The target is an EfeO-type cupredoxin-like domain-containing protein from Alphaproteobacteria. Its binding site spans a set of beta strands and the neighboring loops.

Target sequence: MRHLLIPMALALAAPAAAQDWRMAPEYDVLLSTWNIAPEEIRLKAGTPVRLRIVNNSNRGLSFSAESFFKDAQLRRRDGDLVKGGTIDVPALSTRTVVLVPKAGTYKVRGGNFVHRLLGMNGKIIVE

Starting minibinder, 64 residues: QDPNRLRTLTFRVPVRGRTITLRLKVLVGYDRESILKALDMYLMDNFPPSQHEDIRRKVEAQIQ

This is the structural model for those sequences.
């Protein structure tokens, strides 16, 4: 007698629009005038994440990652927070975006406008 | 458990006859040296330079 095992193909999750945004795990990013922590932001490709971008400075700061945000699928209501690939975070406040990142390695720039010109940098690694 | 989450470390620091409450946000996975670097960034952003060494020393003494 033969046992015919039909291999069950595990379908990878459908495009992120079908996933529950409320269950996205949180990932914290801390901005200061002088650095972005963590300097290497490691995310899982195709998996929703809730990025909390925390400004612990008494100055408005920005988080810029143009290619990352262009390639990602943002939760629709968060689209207005990302302008020109940049999230502006007021003094001592937090901005949160929920997104599905696309595999890749992306540059991040942050801090005030002077330090952006001087290359205050991080990276996002999506695998 | 999640090294990519923030936690808040709270310090009470006497400065020039007053006691301030300093709330330092750090990543959960930070070791002592990373916490001290984060403190330096926080001080540069939020306190006058004349107070940095004194506050740093007092906070450092409170970190195990």
């Amino acid at each position: 007698m033969r046992h015919l095992l039909i291999p069950m193909a595990l379908a990878l999750a459908a495009p992120a629009a079908a996933q529950d945004w409320r269950m996205a795990p949180e990932y914290d990013v801390l901005l200061s005038t002088w650095n972005i922590a963590p300097e290497e932001i490691r995310l899982k490709a195709g998996t929703p994440v809730r990025l909390r971008i925390v400004n612990n400075s008494n100055r408005g700061l920005s988080f810029s990652a143009e290619s990352f945000f262009k390639d990602a699928q943002l939760r629709r209501r968060d689209g207005d927070l990302v302008k020109g690939g940049t999230i502006d975070v007021p003094a001592l406040s937090t901005r949160t975006v929920v997104l599905v990142p696309k595999a890749g390695t992306y540059k991040v720039r942050g801090g005030n406008f002077v330090h952006r010109l001087l290359g205050m940098n991080g990276k996002i690694i999506v695998e | 458990q999640d090294p990519n989450r923030l936690r808040t470390l709270t310090f009470r620091v006497p400065v020039r006859g007053r006691t301030i409450t300093l709330r330092l946000k750090v990543l959960v996975g930070y070791d002592r040296e990373s916490i001290l670097k984060a403190l330096d960034m926080y001080l540069m952003d939020n306190f006058p330079p004349s107070q940095h060494e004194d506050i740093r020393r007092k906070v450092e003494a409170q970190i195990q």

On the target, the site offers acidic E26 and D28, nonpolar surface at Y27, L30, A37, P38 and V54, and loops around T33 and N56. Every gain, loss or lack of effect described here, like every structure, is estimated by computation rather than measured. Each mutant is made from the running best, initially the starting design, and compared with it.

The first mutant carries N46D. In the binder's first helix, N46 hydrogen-bonds to the backbone of target N56 and N58. Predicted affinity falls sharply, and no reliable pose emerges. Aspartate has a similar shape but lacks the amide's hydrogen-bond donor, which this loop probably needs.

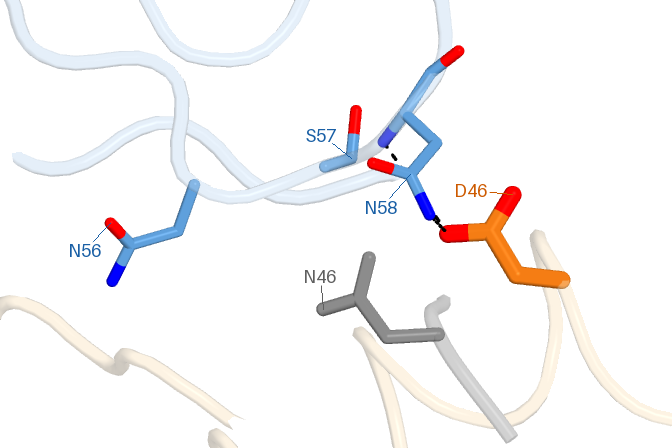
N46D near target N56, S57 and N58, with the old side chain gray, the new one orange and target residues blue. Throughout, dashed lines are the polar contacts of just the one model drawn; only those that persist from model to model count as bonds in the text.

N4E alters a binder loop residue that rests against target Y27, hydrogen-bonds to it and pairs backbones with D28. The edit is expected to hurt badly. The binder's placement becomes uncertain, perhaps because the new negative charge lies near target E26 and D28.

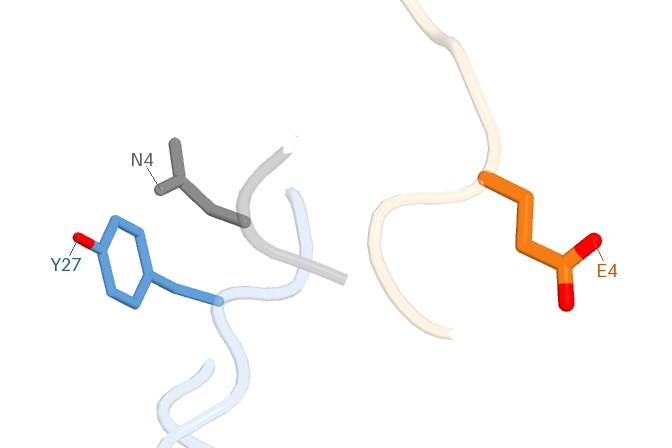
N4E, overlaid on the earlier pose, beside target Y27.

L6R changes the binder's first strand, where leucine makes a backbone hydrogen bond to target D28 and nestles among D28, L30 and V54. Predicted affinity drops steeply, with no dependable pose. Although D28 is acidic, its nonpolar neighbors likely make this a poor place to bury a charge.

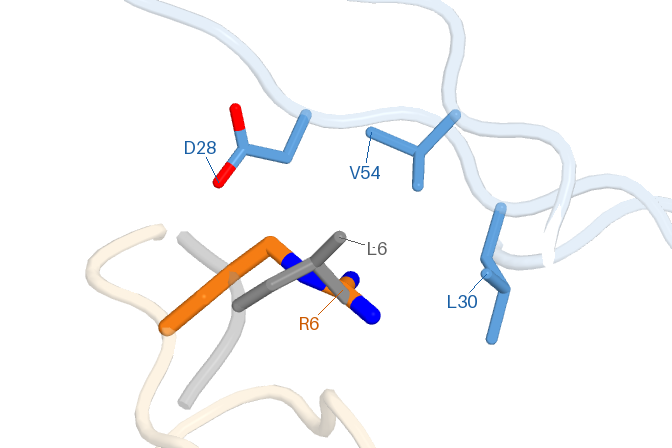
L6R, overlaid on the earlier pose, with target D28, L30 and V54.

The next mutant combines N4D and L6W, at the positions just described, with M44A, which shortens a helix residue lying against target W34. Together they are expected to hurt greatly, and the complex cannot be modelled with confidence. Charge repulsion, crowding and lost nonpolar contact are all plausible, but cannot be separated.

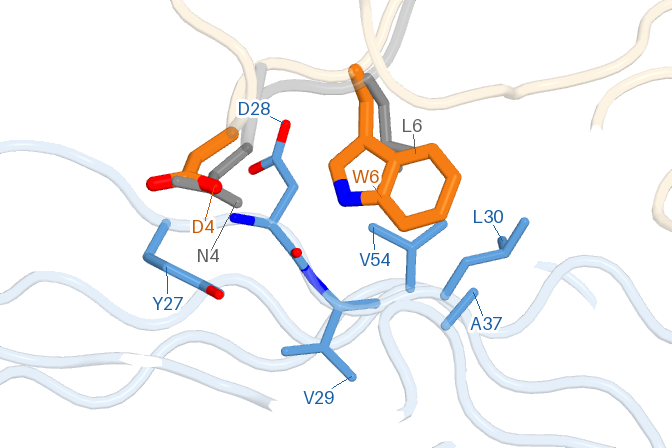
L6W and N4D, overlaid on the earlier pose, with target Y27, D28, L30 and V54.

L27V, Y30F and D45M also come together. Binder L27 touches target A37 and P38, Y30 grazes A37, and D45 hydrogen-bonds to T33 while leaning on S57. Predicted affinity falls far, leaving no trustworthy pose. Methionine cannot reproduce aspartate's hydrogen bonds and valine has less reach than leucine, though no single edit can be blamed.

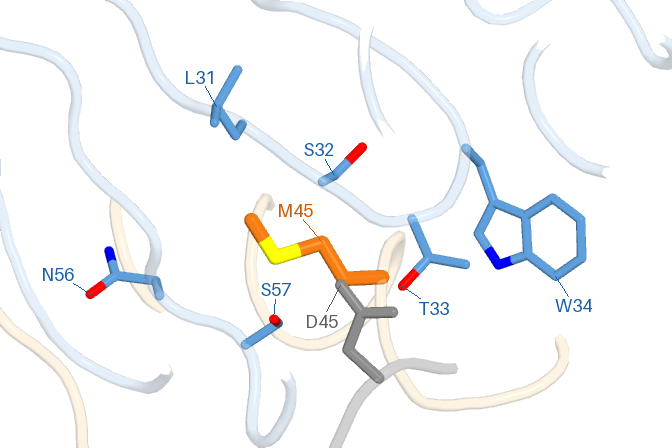
D45M amid target S32, T33, W34, N56 and S57.

L27F alone replaces that same leucine, which meets target A37 and P38 from the binder's second strand. Predicted affinity rises greatly, and this mutant becomes the running best. Phenylalanine keeps those contacts and reaches target D28 and L30, suggesting that the ring fills space leucine leaves open. Elsewhere, binder K25 and D45 gain backbone hydrogen bonds to target N56 and R59, while binder N4 loses its hydrogen bond to Y27.

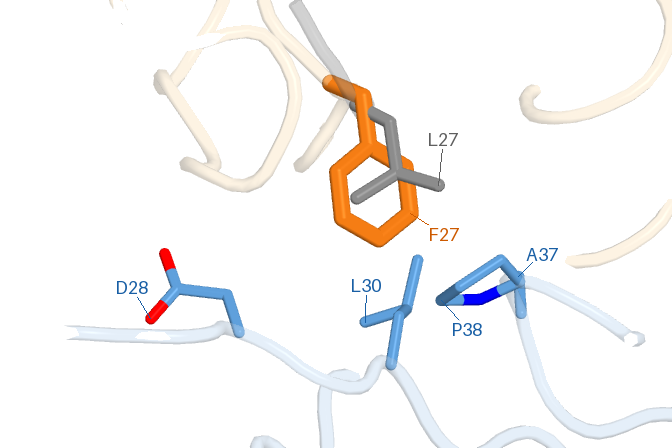
L27F with target D28, L30, A37 and P38.

N4P replaces an asparagine that still touches target Y27 and pairs backbones with D28. The edit is expected to help and is carried forward. Proline preserves both interactions and adds contact with target P38, while binder P3 settles against Y27; the bond from binder D45 to R59 is lost. A nonpolar ring probably suits this surface and may also stiffen the loop.

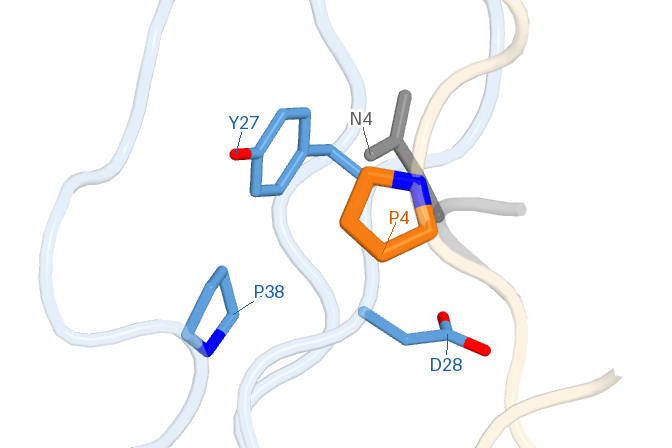
N4P with target Y27, D28 and P38.

N46G removes the side chain that bonds to the backbone of target N56 and N58 and lies against S57 and N58. Predicted affinity falls heavily. Glycine only brushes N58, and hydrogen bonds from binder K25 to N56 and from binder D45 to the T33 backbone disappear, although D45 gains a salt bridge with target R59. Taken with N46D, this suggests that the amide anchors the helix to the loop.

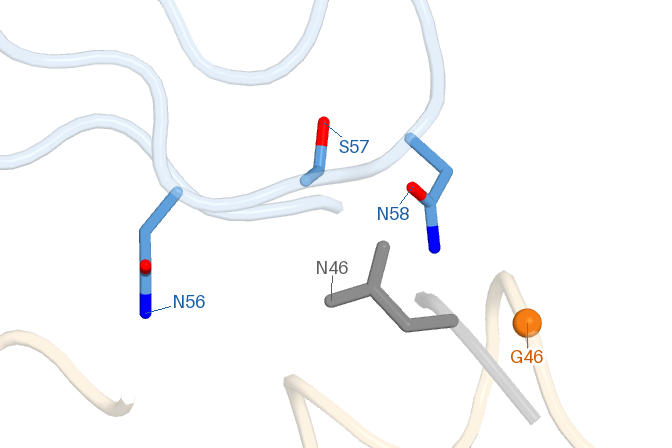
N46G with target N56, S57 and N58.

L24V trims a second-strand residue in marginal contact with target N56. Predicted affinity is about unchanged, and the edit is not kept. Valine skims N56 just as leucine does, so there is probably little to gain or lose.

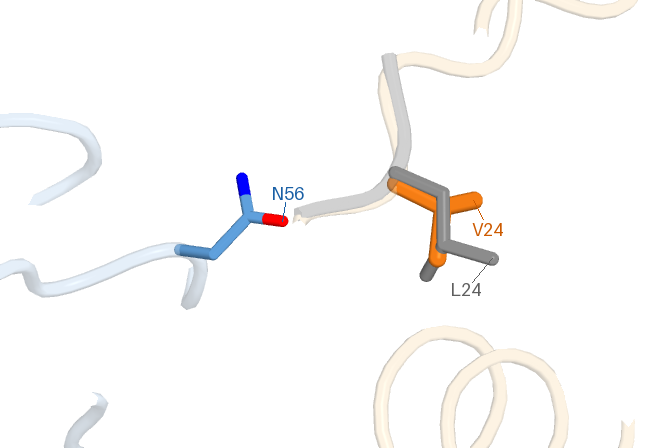
L24V beside target N56.

D31N neutralizes a binder loop residue that has no lasting contact with the target. The expected effect is neutral, and the running best stands. Binder D45 regains its backbone hydrogen bond to target R59, but the asparagine stays off the interface, which likely explains why the charge matters little.

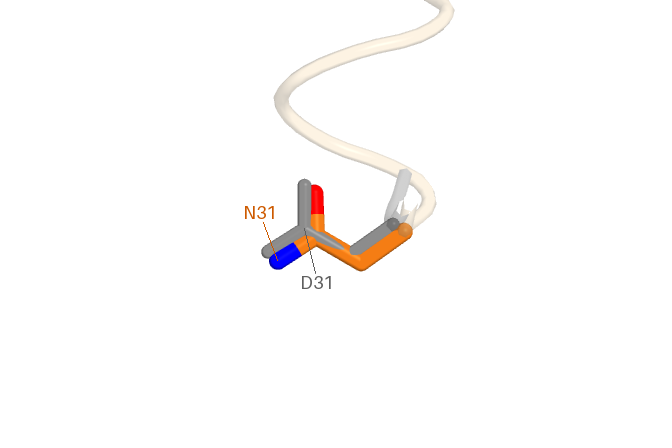
D31N, with no target residue near enough to draw.

The next mutant carries R7E, R23N and F47L. Of the old residues, only R23 steadily engages the target, through a backbone hydrogen bond to N56. Predicted affinity rises, and all three edits join the running best. N23 keeps that bond, E7 and L47 stay clear, and binder K25 loses its hydrogen bond to N56, while binder F27 and Y42 lose touch with L30 and N56, respectively. The contacts do not explain the gain, and no edit can be credited alone.

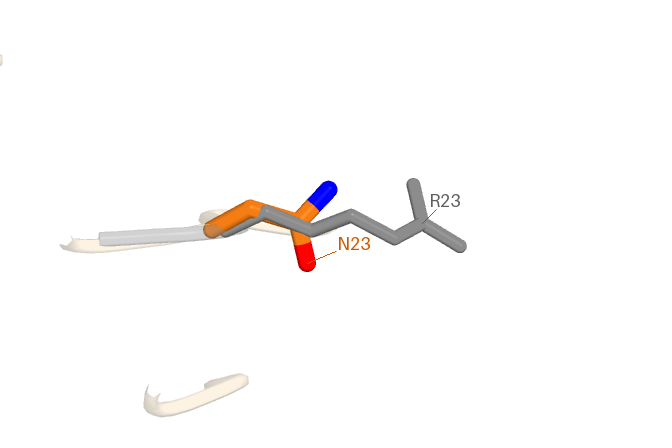
R23N, with no target residue close enough to be shown.

F27A strips away the ring that sits on target A37 and P38. It is expected to hurt severely. Alanine makes no stable contact, and binder P4 also parts from P38, so the ring may support its neighbor's fit as well as its own.

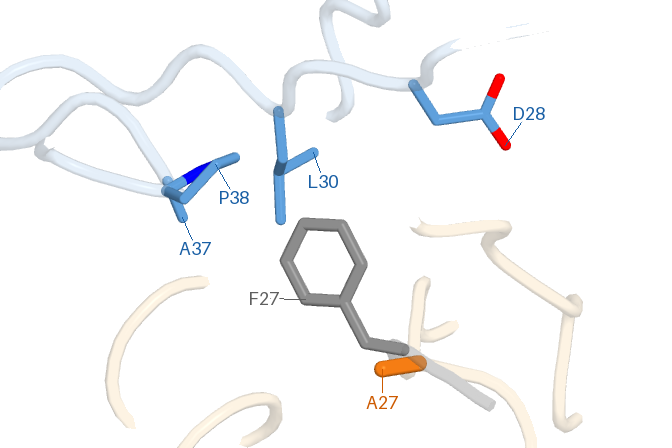
F27A with target D28, L30, A37 and P38.

R5F replaces a first-strand arginine that lies along target E26 and forms salt bridges with E26 and D28. Predicted affinity falls a long way. Phenylalanine still touches E26 but cannot pair with either acid, implying that charge matters more here than bulk.

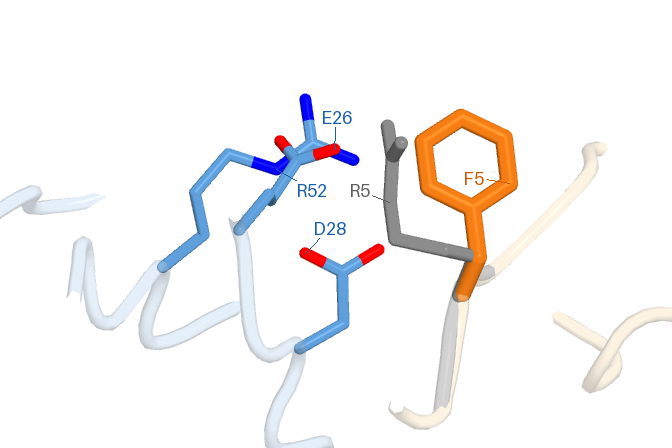
R5F with target E26, D28 and R52.

F27S puts a small polar residue in place of the ring over target A37 and P38. Predicted affinity falls. Like alanine, serine appears too short to reach the patch. Binder M41 picks up contacts with target L30, S32 and A37, which may be why the loss is milder.

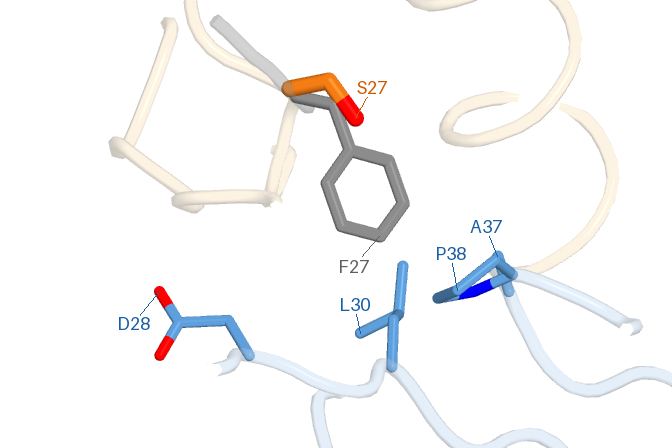
F27S with target D28, L30, A37 and P38.

L6H exchanges the leucine seated among target D28, L30 and V54. The edit is expected to hurt greatly, and no convincing pose is found. As with arginine, a more polar side chain of different shape seems ill suited to this spot.

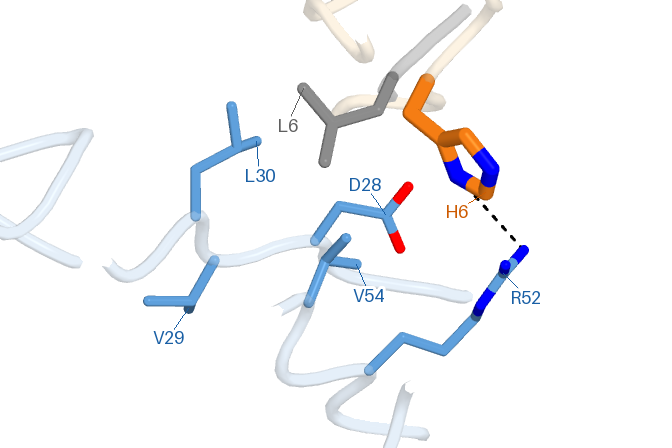
L6H with target D28, L30, R52 and V54.

P4G, L24V and H52R are made together. Binder P4 contacts target Y27 and P38, L24 grazes N56, and H52, in the second helix, has no steady partner on the target. Predicted affinity declines. Glycine retains the backbone pairing with target D28 but loses proline's nonpolar contacts, while the other positions behave as before. Since L24V alone is neutral in an earlier background, P4G is the likeliest cause, though H52R is not excluded.

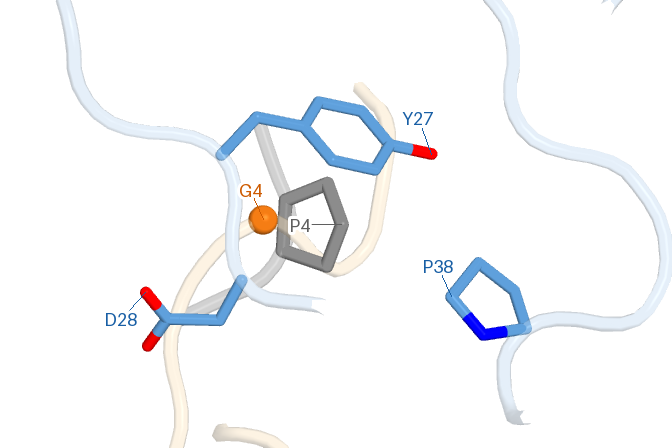
P4G with target Y27, D28 and P38.

The overall best design carries N4P, R7E, R23N, L27F and F47L. Its interface is modelled with confidence, and its predicted affinity is far above that of the start.

Final sequence: QDPPRLETLTFRVPVRGRTITLNLKVFVGYDRESILKALDMYLMDNLPPSQHEDIRRKVEAQIQ

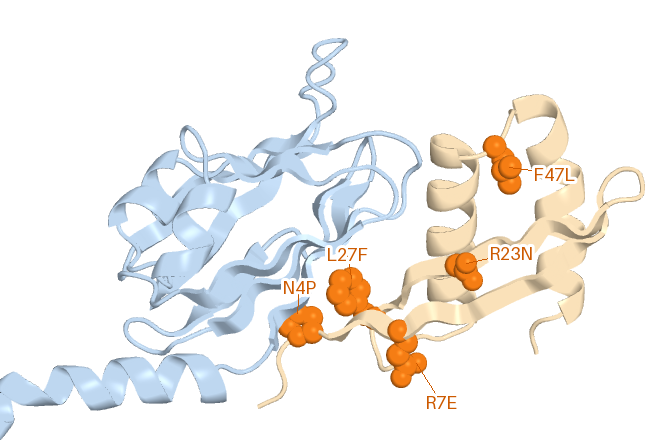
The final complex, with the target pale blue, the binder pale orange and side chains that differ from the start as orange spheres.

Against this target, the predictions favor a binder that hydrogen-bonds to target D28 through the backbone at positions 4 and 6 and matches the surrounding chemistry. That means proline at 4 against target Y27 and P38, arginine at 5 for E26 and D28, leucine at 6 for L30 and V54, and phenylalanine at 27 over A37 and P38. In the helix they favor polar anchors: asparagine at 46 for the backbone of target N56 and N58 and, on less direct evidence, aspartate at 45 for T33 and R59. They disfavor negative charge at binder position 4, loss of the positive charge at 5, polar or charged residues at 6, small residues at 27 and removal of the amide at 46.